Q: A lone tryptophan sits on a strand amid the loops of this site. The target is an Fe2OG dioxygenase domain-containing protein from Phycodnaviridae, and the binder is a 66-residue helical minibinder.

Target: MFHYYIEPKVIPDLLTEDEIEYIKKESIDKLKPSMTGDKNPVIRLDGRKSESAWFDDPDDPIINNIMRKCISHVDKPIGHCGILQVVRYKEGGFYKQHQDCMNFYQNPRMYTFIMALNDDYEGGETSFSNLDIKFKLKKGDCLFFHTLDNYEDFTSLALHGGQPVKSGEKWICTIWVHKHPYN

Starting binder: SIKEEKLEILLEIKKILVGIAKALDQYLKVTTHGDKEARTKAHDLLDFTKDVYNDVLEIEEEVRNE

The predicted pose of the binder on its target:
Amino acid sequence: MFHYYIEPKVIPDLLTEDEIEYIKKESIDKLKPSMTGDKNPVIRLDGRKSESAWFDDPDDPIINNIMRKCISHVDKPIGHCGILQVVRYKEGGFYKQHQDCMNFYQNPRMYTFIMALNDDYEGGETSFSNLDIKFKLKKGDCLFFHTLDNYEDFTSLALHGGQPVKSGEKWICTIWVHKHPYN
Amino acid sequence: SIKEEKLEILLEIKKILVGIAKALDQYLKVTTHGDKEARTKAHDLLDFTKDVYNDVLEIEEEVRNE
Repeated sequence: MFHYYIEPKVIPDLLTEDEIEYIKKESIDKLKPSMTGDKNPVIRLDGRKSESAWFDDPDDPIINNIMRKCISHVDKPIGHCGILQVVRYKEGGFYKQHQDCMNFYQNPRMYTFIMALNDDYEGGETSFSNLDIKFKLKKGDCLFFHTLDNYEDFTSLALHGGQPVKSGEKWICTIWVHKHPYN
Repeated sequence: SIKEEKLEILLEIKKILVGIAKALDQYLKVTTHGDKEARTKAHDLLDFTKDVYNDVLEIEEEVRNE
């Protein structure tokens, strides 16, 4: 048996229109610049330029339904889902290549679900530089990928980021599924 | 060597960032969604600390390639 990385895949139509509208409505007034150590994102281009909000209510039935749809694709119970993050990229917004799992986390992130809340923008592809592939998601679709290889080891093949948004605004939300119960 | 000394310093910085992440995770475990403002700040700080950790990984790679 040898090390390999399972390629990212698209799960079509994971989110319904009603779920998308709920997420946008509940997050729009909560969005604020992602913390990058510099509050002037136009000057600092070596990390991340985006706005984010968190759905941190464990009893939200709409978010729980989205979590159940995500978890159906993995071998972890729903109690391993982290909270949902909404991210908005305005024109020029981006996120450089990074890993979602690393020695930083006490409870490793095993799986990433990136869900498109819209698609009426240009640029902004989710790219895996070491796989030489890019994803431009249709509204409601989900990009699903493993954060680690088949032995649960770190792999640079999982490096990914958001290409700069050329026009419009890119809206996504993300759920991570953890190795251990989240709580 | 200077290269080895740089890598040892970067390792210590990573340990400090992990310690901050552990403390933020503990804070989130003992609080509830009723502490909404404080928990939002904690989630933001954890995400920020993660970005700093990624920057340290990049510096580390640059040093290894010197």

What kind of evidence is there?

A: The structures, and whether each substitution strengthens or weakens binding, are computed predictions that no measurement has confirmed.

Q: Does D51N, in the binder's second helix, improve predicted affinity?

A: No, it is predicted to be far poorer, so the starting design stays. Binder Asp51 forms a salt bridge with target Arg48 and a hydrogen bond with target Tyr95. Neutral Asn keeps the hydrogen bond but loses the bridge, and binder Asp44 also loses target Lys32 and Met35. These losses together may explain the drop.

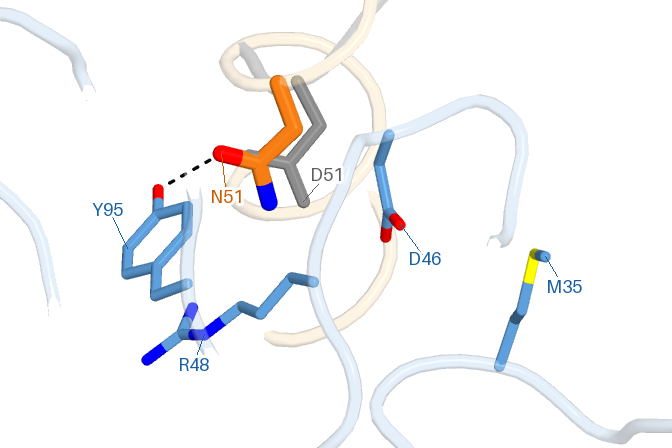
D51N beside target Met35, Arg48 and Tyr95, with the old side chain gray, the new one orange and target residues blue. Each close-up shows one of several predicted models, with close polar atoms joined by dashes; only those that persist from model to model count as bonds in the text.

Q: Is T49V, in the same helix, expected to make the binder hold the target less well?

A: Yes, weaker binding is predicted, and Thr stays. Val replaces a hydroxyl with a methyl, yet both residues rest against target Phe104. Binder Asp44 and Phe48 lose touch with target Met35, but the cause is unclear.

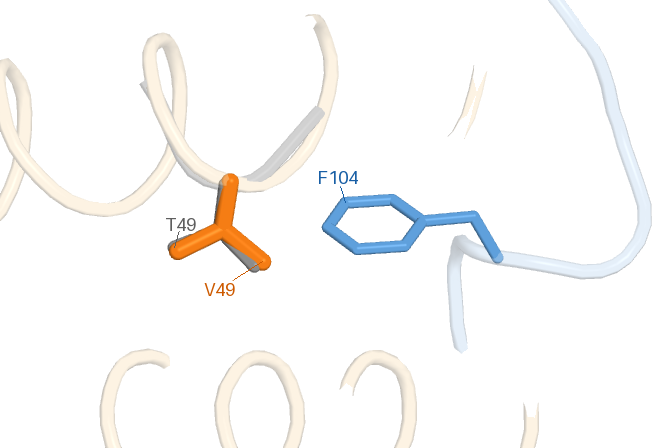
T49V beside target Phe104.

Q: With K50R next door, is the binder predicted to become less sticky?

A: No, it is modelled as stickier, making this the best design so far. Lys50 lies near the target's like-charged Arg48, hydrogen-bonds to its Tyr95 and touches its Met102, Phe104 and Tyr105. Arg lies against target Met102 and Arg109, so it still has a positive neighbor. The gain may come from the first helix, where binder Leu11 now reaches target Phe104 and binder Val18 meets target Met102 and Tyr105, although other contacts disappear.

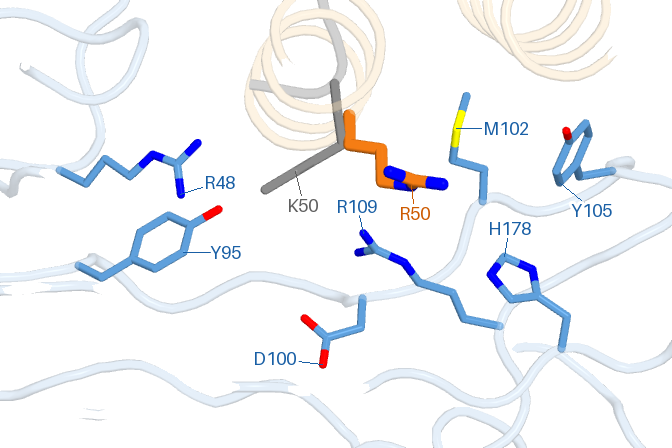
K50R among target Arg48, Tyr95, Met102, Tyr105 and Arg109.

Q: Does D25E, in the first helix, render the binder less effective?

A: No, it is predicted to be about equally effective, so Asp stays. Both acids hydrogen-bond to target Tyr105 and lean on target Tyr182. The longer Glu adds some packing against that Tyr105.

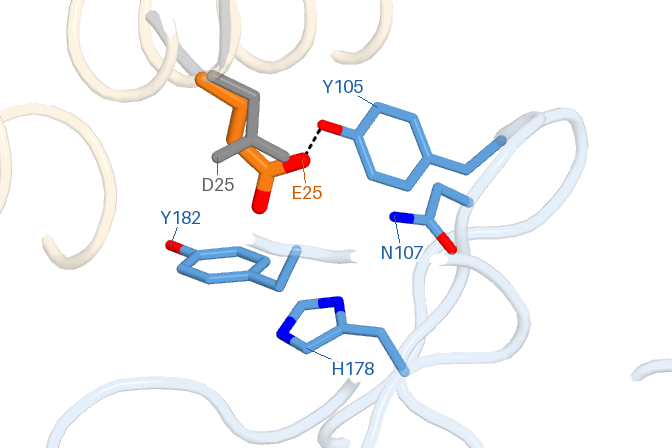
D25E near target Tyr105, Asn107 and Tyr182.

Q: Does K22M, a turn away, give better computed affinity than the best design so far?

A: Yes, predicted affinity improves, and Met is kept. Lys only grazes target Tyr105 and Gln106, whereas Met settles against both, plausibly because a flexible, nonpolar chain suits the aromatic ring. Binder Ala21 also gains contact with target Tyr105.

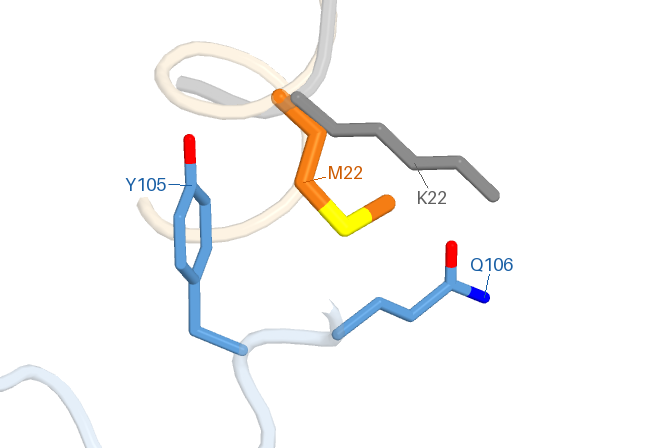
K22M beside target Tyr105 and Gln106.

Q: Is a variant with A21L, H43I and Y53L together, across both helices, expected to bind less well?

A: Yes, much weaker binding is predicted, and none is kept. Leu21 trades Ala's contacts with target Met102 and Tyr105 for Phe104. Ile43 keeps target Trp54 but exchanges Ile83 for Tyr182. Leu53 lacks Tyr's hydroxyl and loses the hydrogen bond to the backbone of target Asn103. The binder shifts on the target, and no single substitution can be blamed.

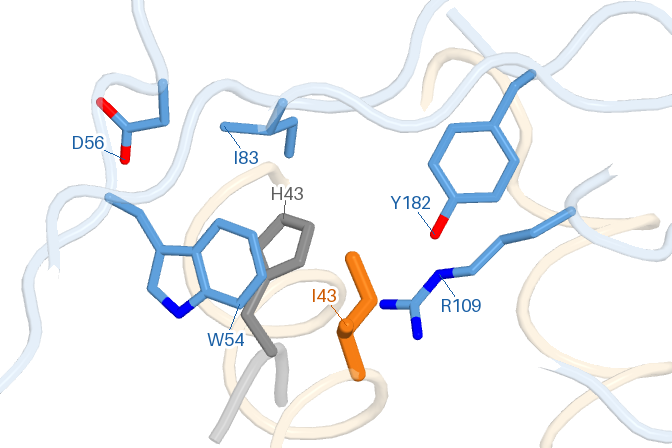
H43I among target Trp54, Asp56, Ile83 and Tyr182.

Q: With R50Y, does the binder become less sticky?

A: No, it is modelled as about equally sticky, so Arg stays at this step. Tyr keeps target Met102 and Arg109, adds Asp100 and Cys101, and removes the like-charge pairing. Binder Leu45 and Phe48 lose target Met35, which may offset those gains.

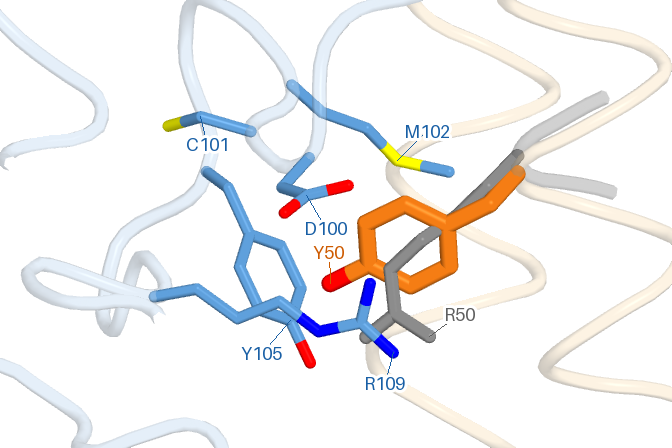
R50Y beside target Asp100, Cys101, Met102 and Arg109.

Q: Does combining D25E, L46T and R50Y render the binder less effective?

A: No, it is predicted to be more effective, and all three carry forward. Glu25 hydrogen-bonds to target Tyr105 and Asn107, where Asp bonds to Tyr105 and Tyr182. Tyr50 again spreads over target Asp100 to Met102, and binder His43 regains a hydrogen bond to target Asp56. Thr46, like Leu, only brushes target Tyr182. D25E and R50Y each change little in earlier steps, and L46T is never tried alone, so either Thr or the combination could be responsible.

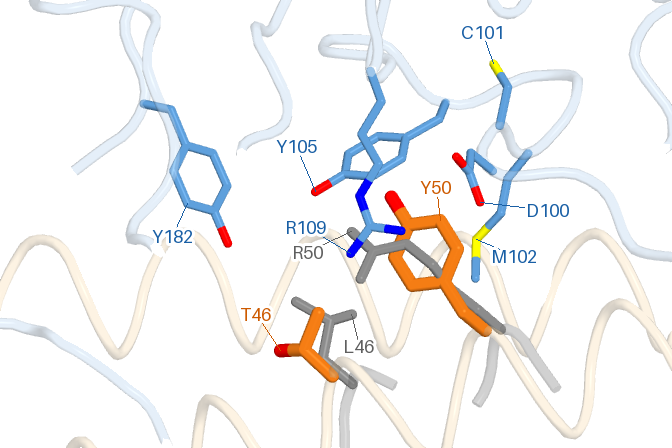
R50Y and L46T with target Asp100, Cys101, Met102, Arg109 and Tyr182.

Q: Does M22S give better modelled affinity?

A: No, predicted affinity is about equal, and Met stays. Small, polar Ser gives up the packing against target Tyr105 and Gln106 and scarcely reaches the ring. That packing seems dispensable here, so the earlier gain may owe something to removing Lys.

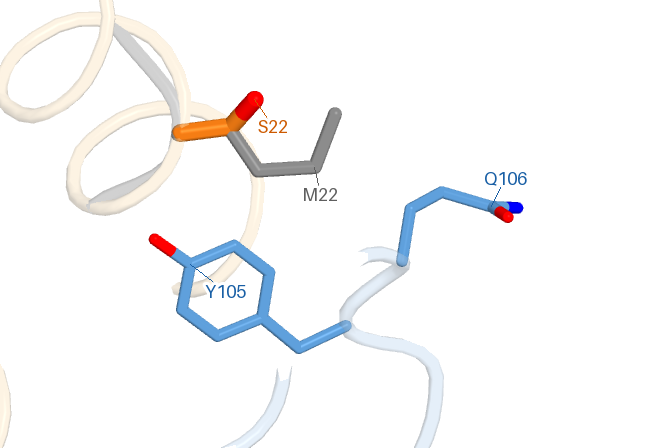
M22S beside target Tyr105 and Gln106.

Q: With F48W, in the second helix, is the design expected to bind less well?

A: No, comparable binding is predicted, and Phe stays. Phe touches target Met35 and Leu45, while Trp touches only Met35. The larger ring finds no new partner.

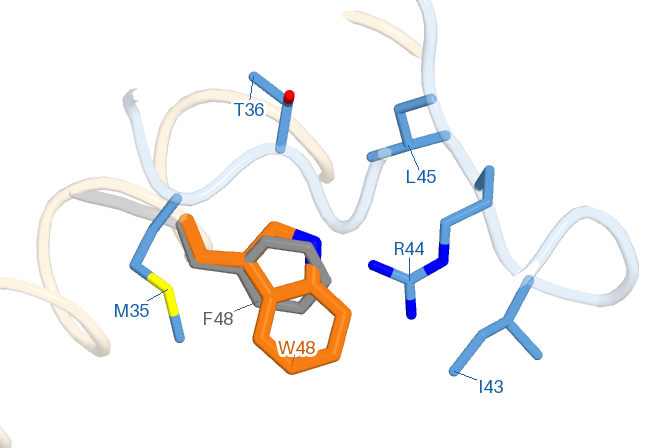
F48W near target Met35, Thr36 and Leu45.

Q: With D51N on the best design so far, does the binder become less sticky?

A: No, this time it is predicted to be about as sticky, though Asp is retained. Asn again keeps the hydrogen bond to target Tyr95 and loses the bridge to Arg48, and now touches target Met35. Binder Asp44 holds its bridge to target Lys32 here, which may be why the same substitution is tolerated.

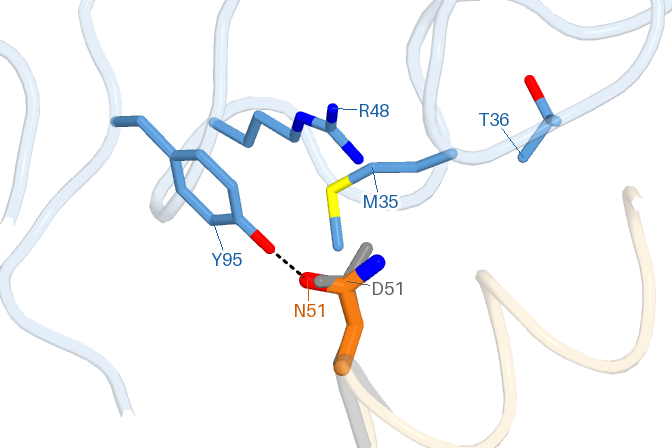
D51N among target Met35, Arg48 and Tyr95.

Q: Do M22N, H33F and H43R together render the binder less effective?

A: Yes, it is predicted to be less effective, and all are dropped. Asn22 only skims target Tyr105 and Gln106. In the binder's loop, Phe33 loses the contact His makes with target Pro58. Arg43 keeps His's packing and turns the hydrogen bond with target Asp56 into a salt bridge. Even with that charge pair the set fares worse, and its members' effects cannot be separated.

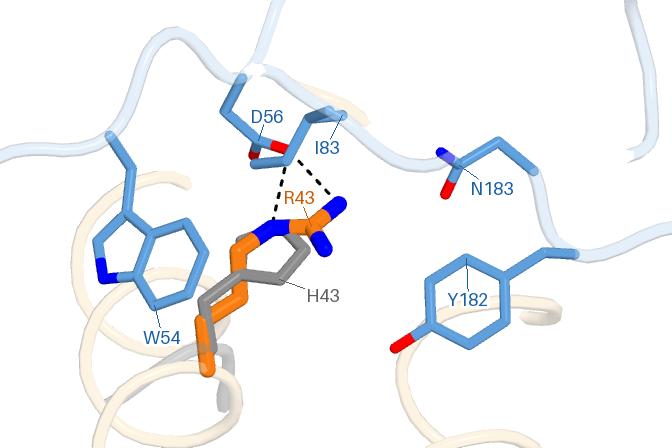
H43R among target Trp54, Asp56 and Ile83.

Q: Does M22R give better predicted affinity?

A: No, computed affinity is about equal, so Met remains. Arg's long chain lies against target Tyr105 and Gln106 as Met does, and adds a hydrogen bond to the latter. Positive charge itself appears acceptable here.

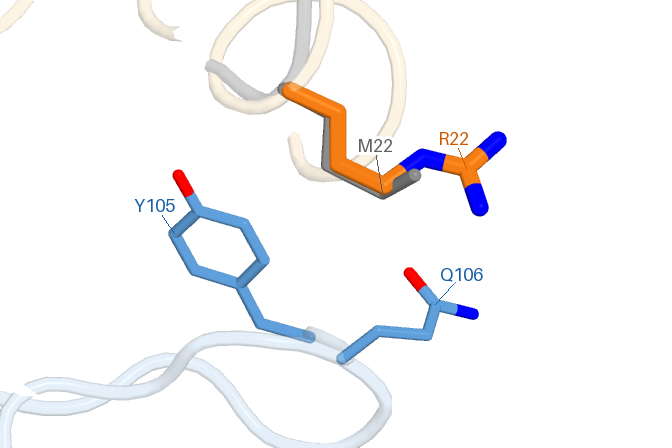
M22R beside target Tyr105 and Gln106.

Q: With E58D, further along the second helix, is the binder expected to hold the target less well?

A: No, comparable binding is predicted, and Glu stays. The shorter acid still makes the salt bridge with target Lys96.

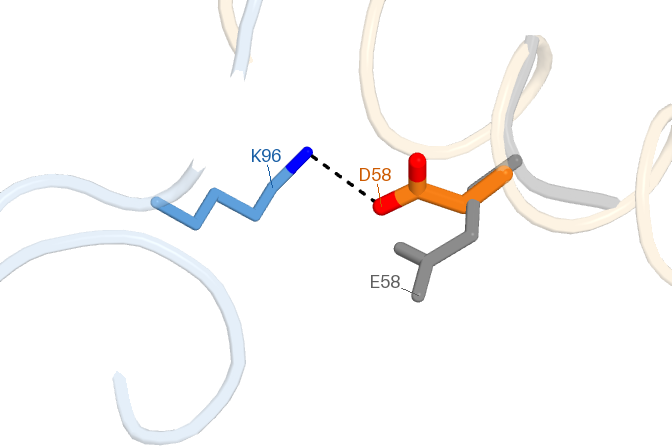
E58D beside target Lys96.

Q: With A21L, Y53W and L57N, does the binder become less sticky?

A: Yes, it is predicted to be less sticky, so none is kept. Leu21 retains Ala's partners, target Met102 and Tyr105. Trp53 gains target Phe154 but loses the backbone hydrogen bond to target Asn103. Polar Asn57 gives up Leu's packing against target Gln99 and Phe154. Either loss could contribute, as could binder Glu25 parting from target Asn107.

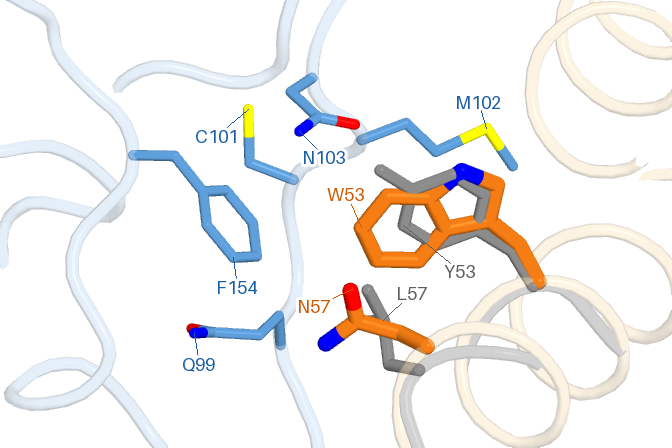
Y53W and L57N with target Gln99, Met102, Asn103 and Phe154.

Q: Do E25L, L45I and Y53M render the binder less effective?

A: Yes, it is expected to bind less effectively, and they are dropped. Nonpolar Leu25 cannot make Glu's hydrogen bonds to target Tyr105 and Asn107. Ile45 reaches target Met35, where Leu has no steady partner. Met53 adds target Phe104 and Tyr105 but loses the bond to Asn103. The new packing may fail to repay the lost polar contacts.

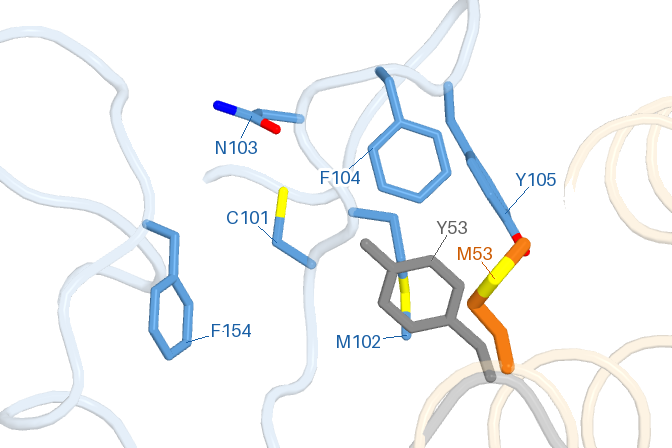
Y53M among target Met102, Asn103, Phe104 and Tyr105.

Q: Does E58Y give better computed affinity?

A: No, predicted affinity is about equal, and Glu stays. Tyr replaces the salt bridge to target Lys96 with packing against it and a hydrogen bond to the backbone of target Gln97, apparently an even trade.

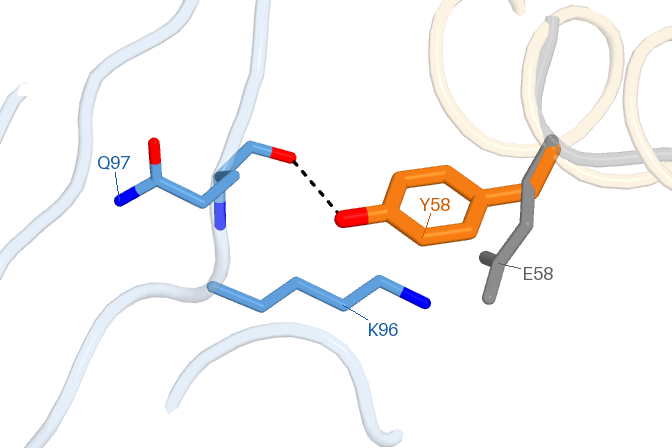
E58Y beside target Lys96 and Gln97.

Q: Which design is best overall?

A: The one carrying K22M, D25E, L46T and K50Y, which is predicted to bind far better than the start, with a confidently modelled interface.

Its sequence is: SIKEEKLEILLEIKKILVGIAMALEQYLKVTTHGDKEARTKAHDLTDFTYDVYNDVLEIEEEVRNE

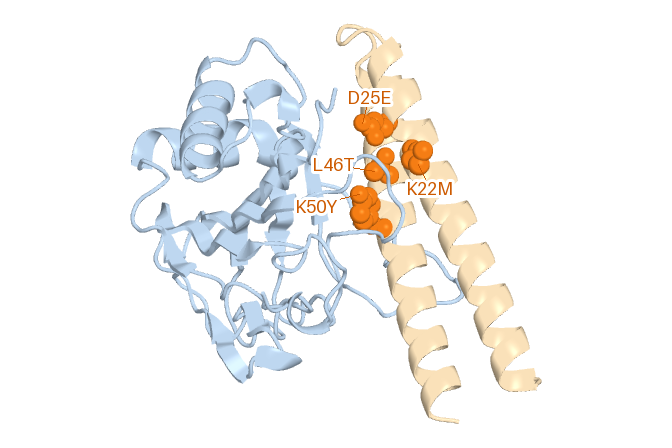
The final complex, with the target pale blue, the binder pale orange and side chains that differ from the start as orange spheres.

Q: What does this target want from a binder?

A: The predictions favor covering the target loop around Met102 and Tyr105 with binder Val18, Ala21, Thr49, Tyr50 and Tyr53. They favor hydrogen bonds along that loop too, from Glu at binder position 25 and Tyr at 53. Every set replacing Tyr53 or enlarging Ala21 fares worse, so both changes deserve caution, though neither is isolated.

Elsewhere, binder His43 and Asp47 rest on target Trp54, and binder acids at 44, 47, 51 and 55 pair with target Lys32, Arg48 and Lys96. Neutralizing Asp51 is costly in one setting and tolerated in another, so keeping the acid is safer. Binder position 22 accepts Met, Ser or Arg, position 48 Phe or Trp, and position 58 Glu, Asp or Tyr. Above all, the predictions favor keeping the hydrogen bonds to the target loop over trading them for more nonpolar packing.